The surface this nanobody covers on bacterial 3'(2'),5'-bisphosphate nucleotidase CysQ is mostly loop, with exposed backbone, prolines and a cluster of charged side chains. All structures and binding outcomes here are computed; none is measured.

Target: MDLNPLMPTIVAIARQAGEKIMAVYTSADFSVEHKDDNSPLTAADMASHHHIVDALAALTPQYPVLSEENASELAFEERSQWQTYWLVNPLDGTREFIKRNDEFSILIALVHEHKPVLGVVHAPALNQTWFASLGNGAYKQTNGEPFPISARHTADPLQVVGSKSHRDPVMPQFPEQIGAYEYSVMGSILKACMVADGSADIYPRLGPTSEWDTAAAQIIVEEAGGHFTRSDMQPMRYNTKESLLNPYFFVFGKDYRDWSQYLS

Starting binder: EVQLQASGGGLVQAGGSLRLSCAASRSLNDSYAVGWYRQAPGKQRELVASIYLEDDTNYPDSVKGRFAISRDNAENTVYLQMNSLKPEDTAVYYCNTVDLGDEEFWGQGTQVTVSS

Predicted complex (target, then binder):
Amino acid sequence: MDLNPLMPTIVAIARQAGEKIMAVYTSADFSVEHKDDNSPLTAADMASHHHIVDALAALTPQYPVLSEENASELAFEERSQWQTYWLVNPLDGTREFIKRNDEFSILIALVHEHKPVLGVVHAPALNQTWFASLGNGAYKQTNGEPFPISARHTADPLQVVGSKSHRDPVMPQFPEQIGAYEYSVMGSILKACMVADGSADIYPRLGPTSEWDTAAAQIIVEEAGGHFTRSDMQPMRYNTKESLLNPYFFVFGKDYRDWSQYLS
Amino acid sequence: EVQLQASGGGLVQAGGSLRLSCAASRSLNDSYAVGWYRQAPGKQRELVASIYLEDDTNYPDSVKGRFAISRDNAENTVYLQMNSLKPEDTAVYYCNTVDLGDEEFWGQGTQVTVSS
């Protein structure tokens, strides 16, 4: 199926959701460390969620929508029968939102037969959008026309990207085995987008994520010529089990390498 | 193939406690997630507790503060401590694991009945 005609509309949906998030983000000094019904974080998250769900339901009423915000309301018995569906994280990087460091994003993916086939990652505070669809390559857009992006051949020293948060496991064992490297930090799934656009060589994720955190970036990385694998080096797949949690994973550039050999 | 055997269900008075156990036939070190689910008659199966990795626990609001999940890797067993039980907690309880190959395994259910 050619998904390229859909892409401008999905990008617009993501950007419009981003405008709703930014309205909250810029409107007052909020110091909220946890999600509750009255917090600015909850307001931004739900505004993004409702915009995306309503717009996708209008655009493609035949495709159900699974979002971080509605997942608890959807039975596995029902969603296990879906062949094609939208997978959405309306606001990825809630810690970055609270800390006001701008490194949060909106994630929209279309999943077909357990594999992502279209993805949009939009970072509204950074005014950056990454997108791809199966067979059409990967692109990045800021203010002008989108331009094609590519993952890169592995650099020396290796450029590793990871999380600012102490909740994302630091990879102390991994650096001991991989030789010379430099380490940079980024919030949200934007680490995977850095691999896709050739800014980094590897993002090792040895900590918790859910399926809505990875699907959009996966197709973007893959269409950019990179790799997005479970830590056992097998492909990431979606909606294959009742749990929506991901295994550990690696995101890396053009040069295939068995990174699992460096795990203890 | 992983086999999971759940036990510890039974009849209990409201306000009472039960401890469920789930014995795994293989090492839980190969599982990145373990959990307990429940299904009441005529309702959908729902998560009641999970551990992601070693210590990232998650509970729905309906049981938070009353239920506690734990794992004992040496005994290869997952536990669910259920306190302050209510008639609404009556259900078949199932344990599950997800291994590093992203495959999900289910135990046989154990009935919990809470009388008023």
């Amino acid at each position: 199926m050619d998904l390229n005609p859909l892409m401008p509309t999905i990008v617009a949906i993501a950007r419009q959701a981003g405008e709703k998030i930014m309205a909250v983000y810029t409107s007052a000094d909020f110091s909220v460390e946890h999600k509750d019904d009255n917090s600015p974080l909850t307001a931004a998250d739900m505004a993004s969620h409702h915009h995306i769900v309503d717009a996708l339901a209008a655009l493609t009423p035949q495709y159900p929508v699974l979002s971080e915000e509605n997942a608890s309301e959807l039975a596995f018995e029902e969603r296990s029968q879906w062949q094609t569906y939208w997978l959405v994280n309306p606001l990825d990087g809630t810690r970055e939102f609270i800390k006001r460091n701008d490194e949060f994003s909106i994630l929209i993916a279309l999943v077909h037969e357990h594999k992502p086939v279209l993805g949009v990652v939009h970072a509204p505070a950074l005014n950056q959008t990454w997108f791809a669809s199966l067979g059409n390559g990967a692109y990045k857009q800021t203010n002008g026309e989108p331009f094609p992006i590519s993952a890169r051949h592995t650099a020396d020293p290796l450029q590793v990207v990871g999380s600012k948060s102490h909740r994302d496991p630091v990879m102390p064992q991994f650096p001991e085995q991989i030789g010379a490297y430099e380490y940079s930090v980024m919030g949200s799934i934007l680490k995977a987008c850095m691999v896709a656009d050739g800014s980094a060589d590897i993002y090792p994720r040895l900590g918790p994520t859910s399926e809505w955190d990875t699907a959009a970036a996966q197709i973007i990385v893959e269409e950019a010529g990179g790799h997005f694998t479970r830590s056992d080096m097998q492909p990431m797949r979606y909606n294959t089990k009742e749990s929506l949690l991901n295994p550990y994973f690696f995101v890396f550039g053009k040069d295939y390498r068995d990174w699992s050999q460096y795990l203890s | 193939e992983v086999q999971l055997q759940a036990s510890g269900g039974g009849l209990v008075q409201a306000g009472g406690s039960l401890r469920l156990s789930c014995a795994a036939s293989r090492s839980l070190n190969d599982s990145y997630a373990v959990g307990w689910y429940r299904q009441a008659p005529g309702k959908q199966r729902e998560l009641v507790a999970s551990i992601y990795l070693e210590d990232d626990t998650n509970y729905p609001d309906s049981v938070k503060g009353r239920f506690a999940i734990s794992r004992d890797n040496a005994e290869n067993t997952v536990y669910l401590q259920m306190n302050s039980l209510k008639p609404e907690d009556t259900a078949v309880y199932y344990c599950n694991t997800v291994d590093l190959g992203d495959e999900e395994f289910w135990g046989q259910g154990t009935q919990v009945t809470v009388s008023s």

Numbering is sequential along each chain, not by an antibody scheme. Initially, binder Y32 in CDR1 and Y52 and L53 in CDR2 cover target P208 and the stretch from L245 to Y248. In CDR3, V98, D102 and E104 gather around target K241, while framework residues Y37, R45 and W106 meet target E242. Each round mutates the best binder so far, the template.

Problem: Will Y to W at position 32 and L to V at position 53 let the binder engage the target more strongly?

Solution: No, far less strongly, by prediction. Binder Y32 hydrogen-bonds to the backbone of target L245, and L53 rests against target P208 and Y248. The variant cannot be placed reliably. Tryptophan may fit poorly and valine may fall short, but their effects cannot be separated.

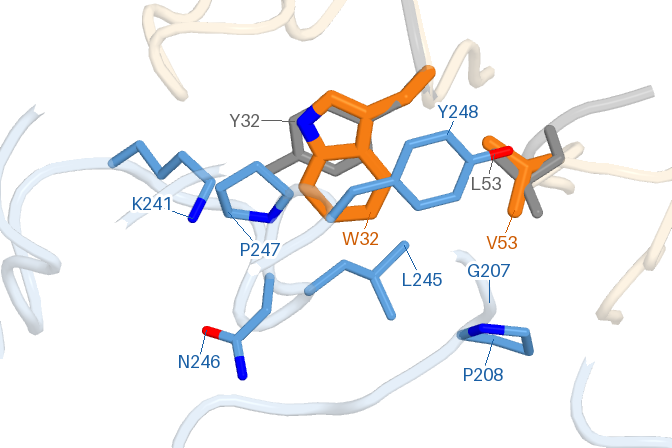
Y to W at position 32 and L to V at position 53, overlaid on the template's pose, with old side chains gray, new ones orange and target residues, including P208, L245 and Y248, blue. These views use one predicted model apiece and draw its polar contacts as dashes; the text counts only contacts that most of the models share.

Problem: With D to S at position 56 and G to S at position 101, is binding tightened or loosened?

Solution: Greatly tightened in the model, and this becomes the template. In CDR2, S56 settles against target P208, which aspartate only grazes; a small neutral residue plausibly suits proline better. In CDR3, S101 keeps glycine's backbone hydrogen bond to target R230. Binder Y52 gains packing against target G207 and Y248, although binder Y32 and Y37 lose some. Either mutation could be responsible.

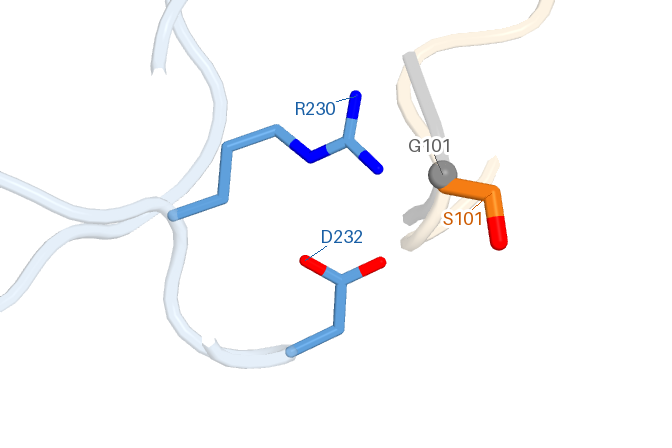
G to S at position 101, beside target R230 and D232.

Problem: Should the variant with N to I at position 58 and V to I at position 98 bind worse than the template?

Solution: Yes, the prediction is far worse. Binder N58 in CDR2 has no lasting target contact, whereas V98 lies against target K241. Extra bulk might crowd that lysine, but no dependable structure shows this.

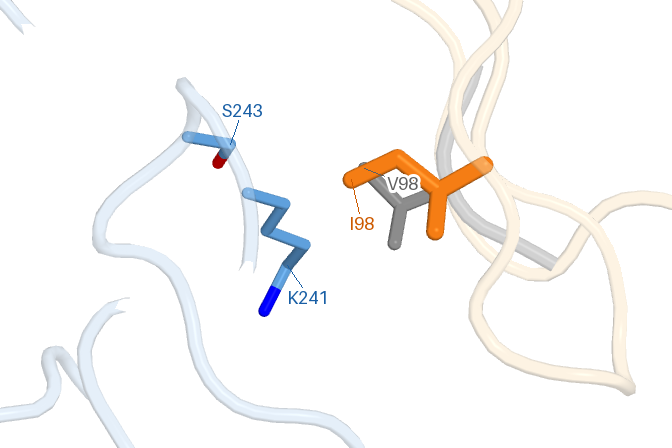
V to I at position 98, near target K241 and S243.

Problem: What is the expected effect of T to K at position 57 and V to I at position 98?

Solution: They are expected to diminish binding sharply. Binder position 57 stays off the target, and I98 still touches target K241. Elsewhere, binder Y52 and L53 lose contacts with target Y248, and binder R45 loses packing with target E242, suggesting an indirect disturbance.

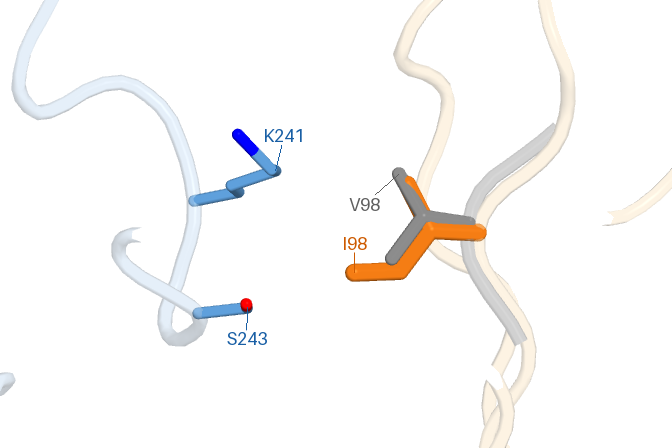
V to I at position 98, with target K241 and S243.

Problem: Will Y to Q at position 32 and Y to L at position 52 strengthen the binder's hold?

Solution: No, the modelled hold is much weaker. Both tyrosines lie against the target's loops and hydrogen-bond to their backbone, binder Y32 at target L245 and binder Y52 at target T209 and N246. Neither replacement offers a ring, and leucine has no hydroxyl, which may be why no convincing complex emerges.

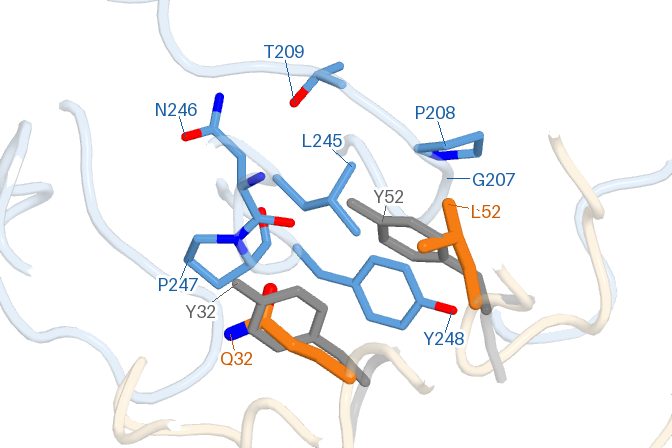
Y to Q at position 32 and Y to L at position 52, overlaid on the template's pose near target P208, T209, L245 and N246.

Problem: Do L to I at position 53 and T to K at position 57 tighten or loosen binding?

Solution: They loosen it greatly, by prediction. Binder L53 both packs against target Y248 and bonds to it through its backbone; isoleucine hardly reaches it, and binder E54 loses its own backbone bond there. Branching near the backbone may unsettle CDR2, though K57, still without contacts, could contribute.

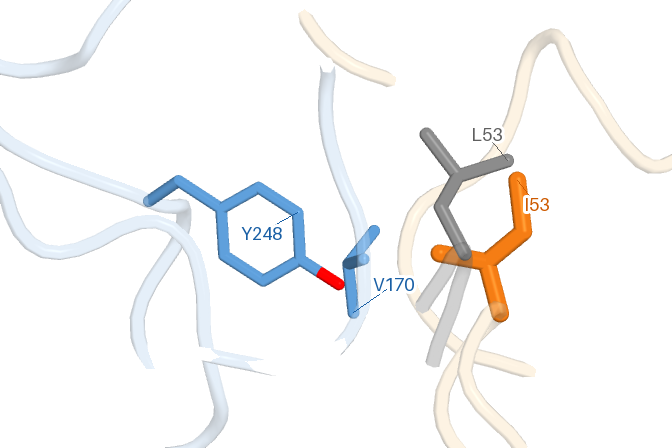
L to I at position 53, beside target V170 and Y248.

Problem: Should V to F at position 34 and E to P at position 54 leave the binder worse than the template?

Solution: No, it is predicted to bind far better, and it becomes the template. Binder position 34 in CDR1 makes no stable target contact before or after, and P54 gives up glutamate's contacts with target P169 and Y248. Yet binder Y32 and L100 now pack against target Y248, and binder Y52 bonds to its backbone, releasing target T209. Proline may stiffen CDR2, or phenylalanine may adjust the loops from within; neither can be credited alone.

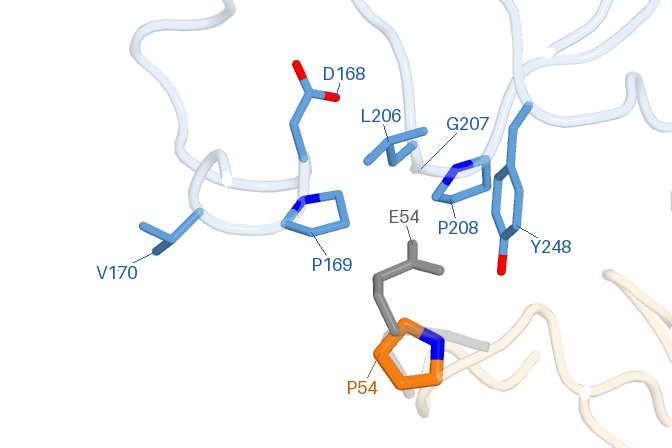
E to P at position 54, near target P169, P208 and Y248.

Problem: What should we expect from S to E at position 101 and E to K at position 104?

Solution: Binding is expected to fall steeply. Binder S101 bonds to target R230 through its backbone, while E104 lies against target K241 and hydrogen-bonds to the backbone of target E242 and S243. A lysine side chain cannot accept such bonds and might repel K241, though the variant's placement is uncertain.

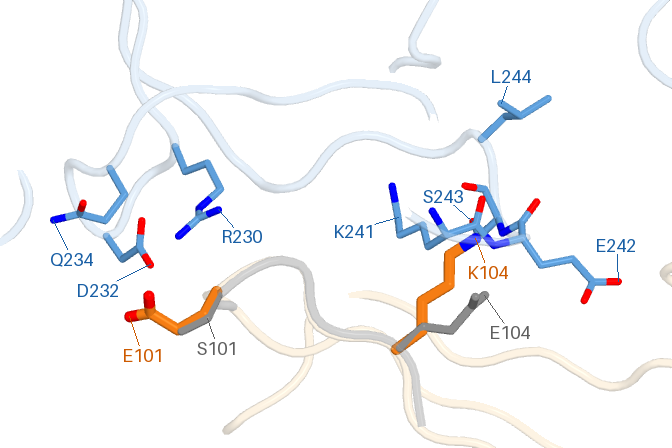
S to E at position 101 and E to K at position 104, overlaid on the template's pose near target R230, K241, E242 and S243.

Problem: Will A to S at position 33 and L to V at position 53 give stronger engagement?

Solution: No, far weaker in the model. Binder A33 brushes target L245 and L53 bonds to target Y248; neither replacement keeps a regular contact. The binder moves, and its Y52 loses the bond to target Y248. Added polarity in CDR1 or branching in CDR2 could be responsible.

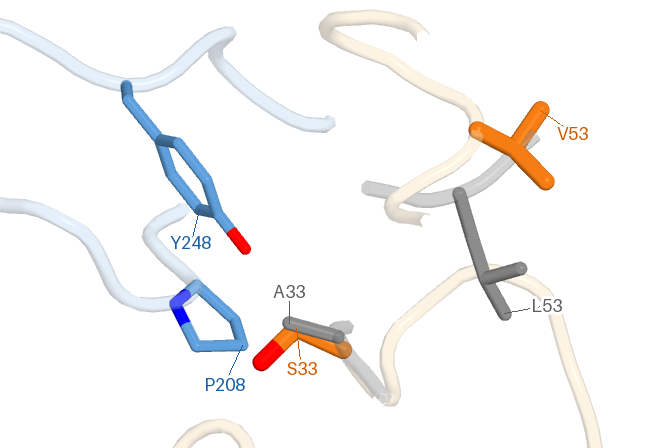
A to S at position 33 and L to V at position 53, with the template overlaid on the new pose near target P208 and Y248.

Problem: With Y to D at position 32 and D to L at position 102, is binding tighter or looser?

Solution: Much looser, as computed. Binder Y32 spans target L245 to Y248, and D102 forms a salt bridge with target K241. The mutations remove the ring and the bridging charge, and the variant finds no reliable seat.

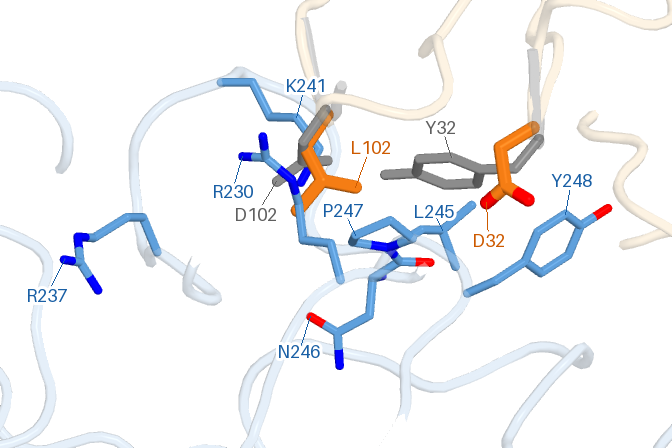
Y to D at position 32 and D to L at position 102, overlaid on the template's pose near target R230, K241 and P247.

Problem: Should Y to D at position 32 with D to G at position 102 make binding worse?

Solution: Yes, far worse by prediction, again without a trustworthy complex. Glycine cannot crowd target K241 as leucine might, but neither can it pair with that charge. The shared aspartate at binder position 32 could also explain both results.

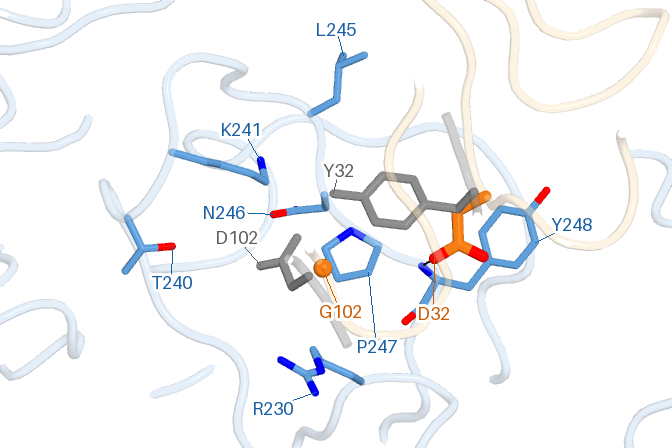
Y to D at position 32 and D to G at position 102, with target K241, L245 and P247.

Problem: What effect is expected from Y to F at position 52 and L to I at position 53?

Solution: A large drop in binding is expected. Binder F52 keeps the packing against target G207, P208, L245 and Y248, but loses the hydrogen bonds to the backbone of G207, N246 and Y248. Binder I53 retains its backbone bond. The missing hydroxyl is the likelier cause, although it is not tested alone.

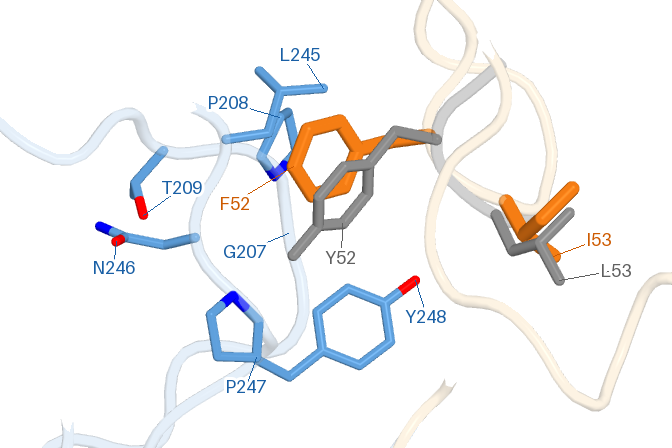
Y to F at position 52 and L to I at position 53, with target G207, N246 and Y248.

Problem: Will Y to F at position 32 and L to V at position 100 let the binder hold more strongly?

Solution: No, less strongly in the model, though the loss is milder than in the previous round. Binder F32 keeps the ring's packing but cannot bond to the backbone of target L245. In CDR3, the shorter V100 leaves target Y248 and only skims target R230 and D232. Either loss may matter.

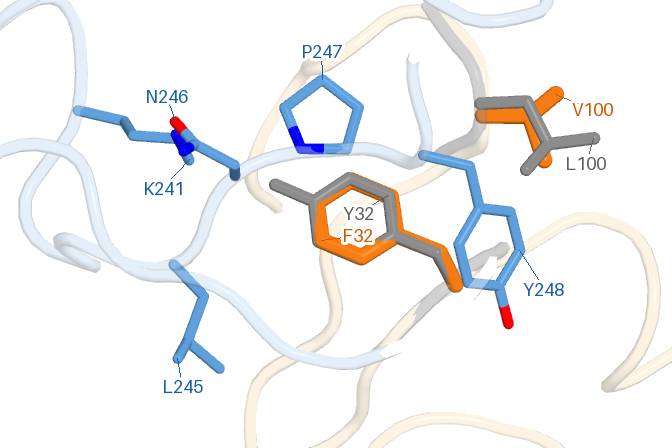
Y to F at position 32 and L to V at position 100, near target L245, P247 and Y248.

Problem: With D to H at position 102 and E to Y at position 104, does binding tighten or loosen?

Solution: It is predicted to loosen greatly. Both binder acids beside target K241 give way to bulky, largely neutral rings. No reliable arrangement results, plausibly because the lysine loses its charge partners.

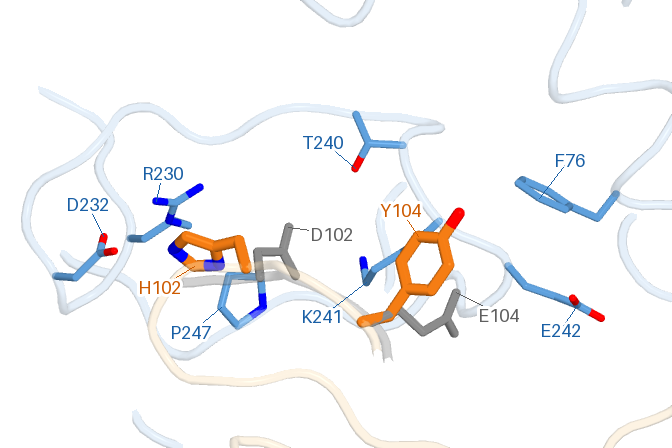
D to H at position 102 and E to Y at position 104, overlaid on the template's pose near target R230, K241 and E242.

Problem: Should the variant with L to I at position 28 and V to I at position 98 bind worse than the template?

Solution: Yes, much worse, as modelled. Binder position 28 in CDR1 stays clear of the target. The binder shifts, and I98 leaves target K241, merely grazing target R95. Isoleucine here has now fared badly with three different partners, suggesting little room for anything beyond valine.

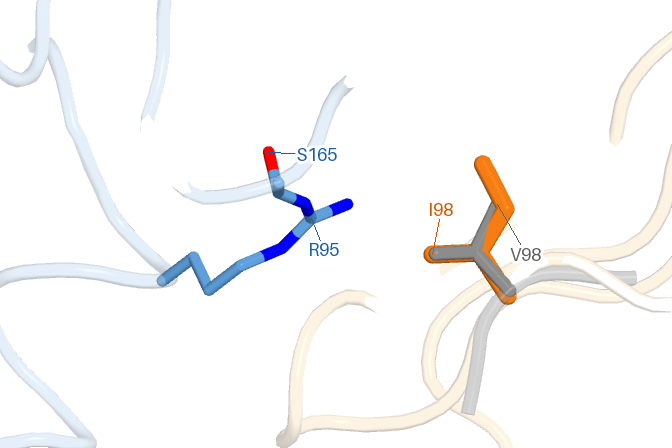
V to I at position 98, with the template overlaid on the new pose near target R95 and S165.

Problem: What is the expected effect of V to Y at position 98 and E to H at position 104?

Solution: They are expected to diminish binding severely. Both original residues touch target K241, and the variant cannot be positioned with confidence. Tyrosine may be too large, while histidine lacks the carboxylate that suits this loop.

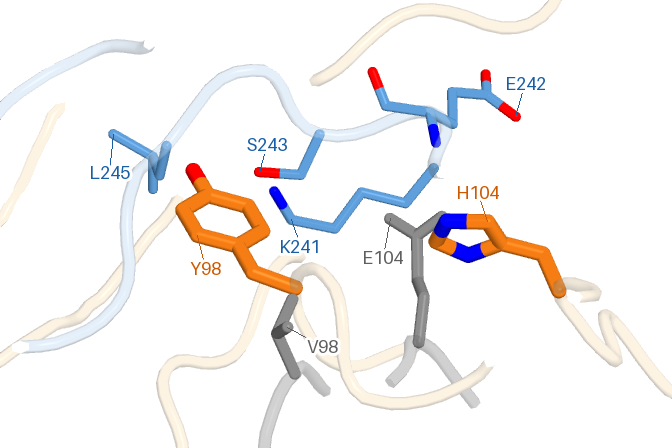
V to Y at position 98 and E to H at position 104, overlaid on the template's pose near target K241, E242 and S243.

Problem: Will Y to L at position 32 and D to S at position 102 strengthen engagement?

Solution: No, computed binding is far weaker. Leucine is hydrophobic but cannot replace tyrosine's bond to target L245, and serine cannot form the salt bridge with target K241. Without a dependable structure, the blame cannot be divided.

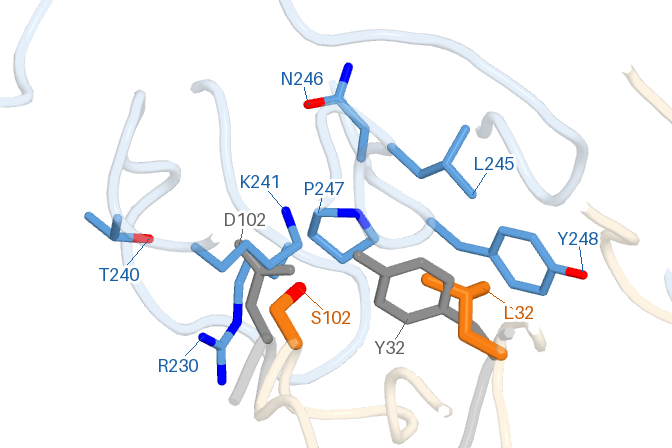
Y to L at position 32 and D to S at position 102, with target K241, L245 and P247.

The best design comes from round seven and is predicted to bind far better than the start. It carries V to F at position 34, E to P at position 54, D to S at position 56 and G to S at position 101.

Final binder: EVQLQASGGGLVQAGGSLRLSCAASRSLNDSYAFGWYRQAPGKQRELVASIYLPDSTNYPDSVKGRFAISRDNAENTVYLQMNSLKPEDTAVYYCNTVDLSDEEFWGQGTQVTVSS

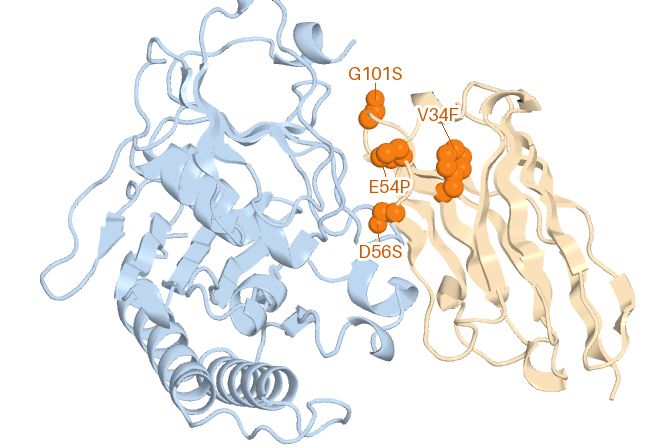
The whole final complex, with the target pale blue, the binder pale orange and side chains that differ from the start as orange spheres.

What does this target want? The predictions favor tyrosines at binder positions 32 and 52, with rings to cover the loops and hydroxyls to bond to their backbone. Around target K241 they favor acids at binder positions 102 and 104 and a compact valine at 98. Near target Y248 they favor leucines at binder positions 53 and 100, while the unmutated framework continues to meet target E242.

The predicted gains come in pairs from around this core: serines at 56 and 101, and phenylalanine at 34 with proline at 54. Since every mutation has a partner, single-position lessons remain inferences, but the predictions argue against replacing either tyrosine, removing those acids, enlarging position 98, or placing valine or isoleucine at 53.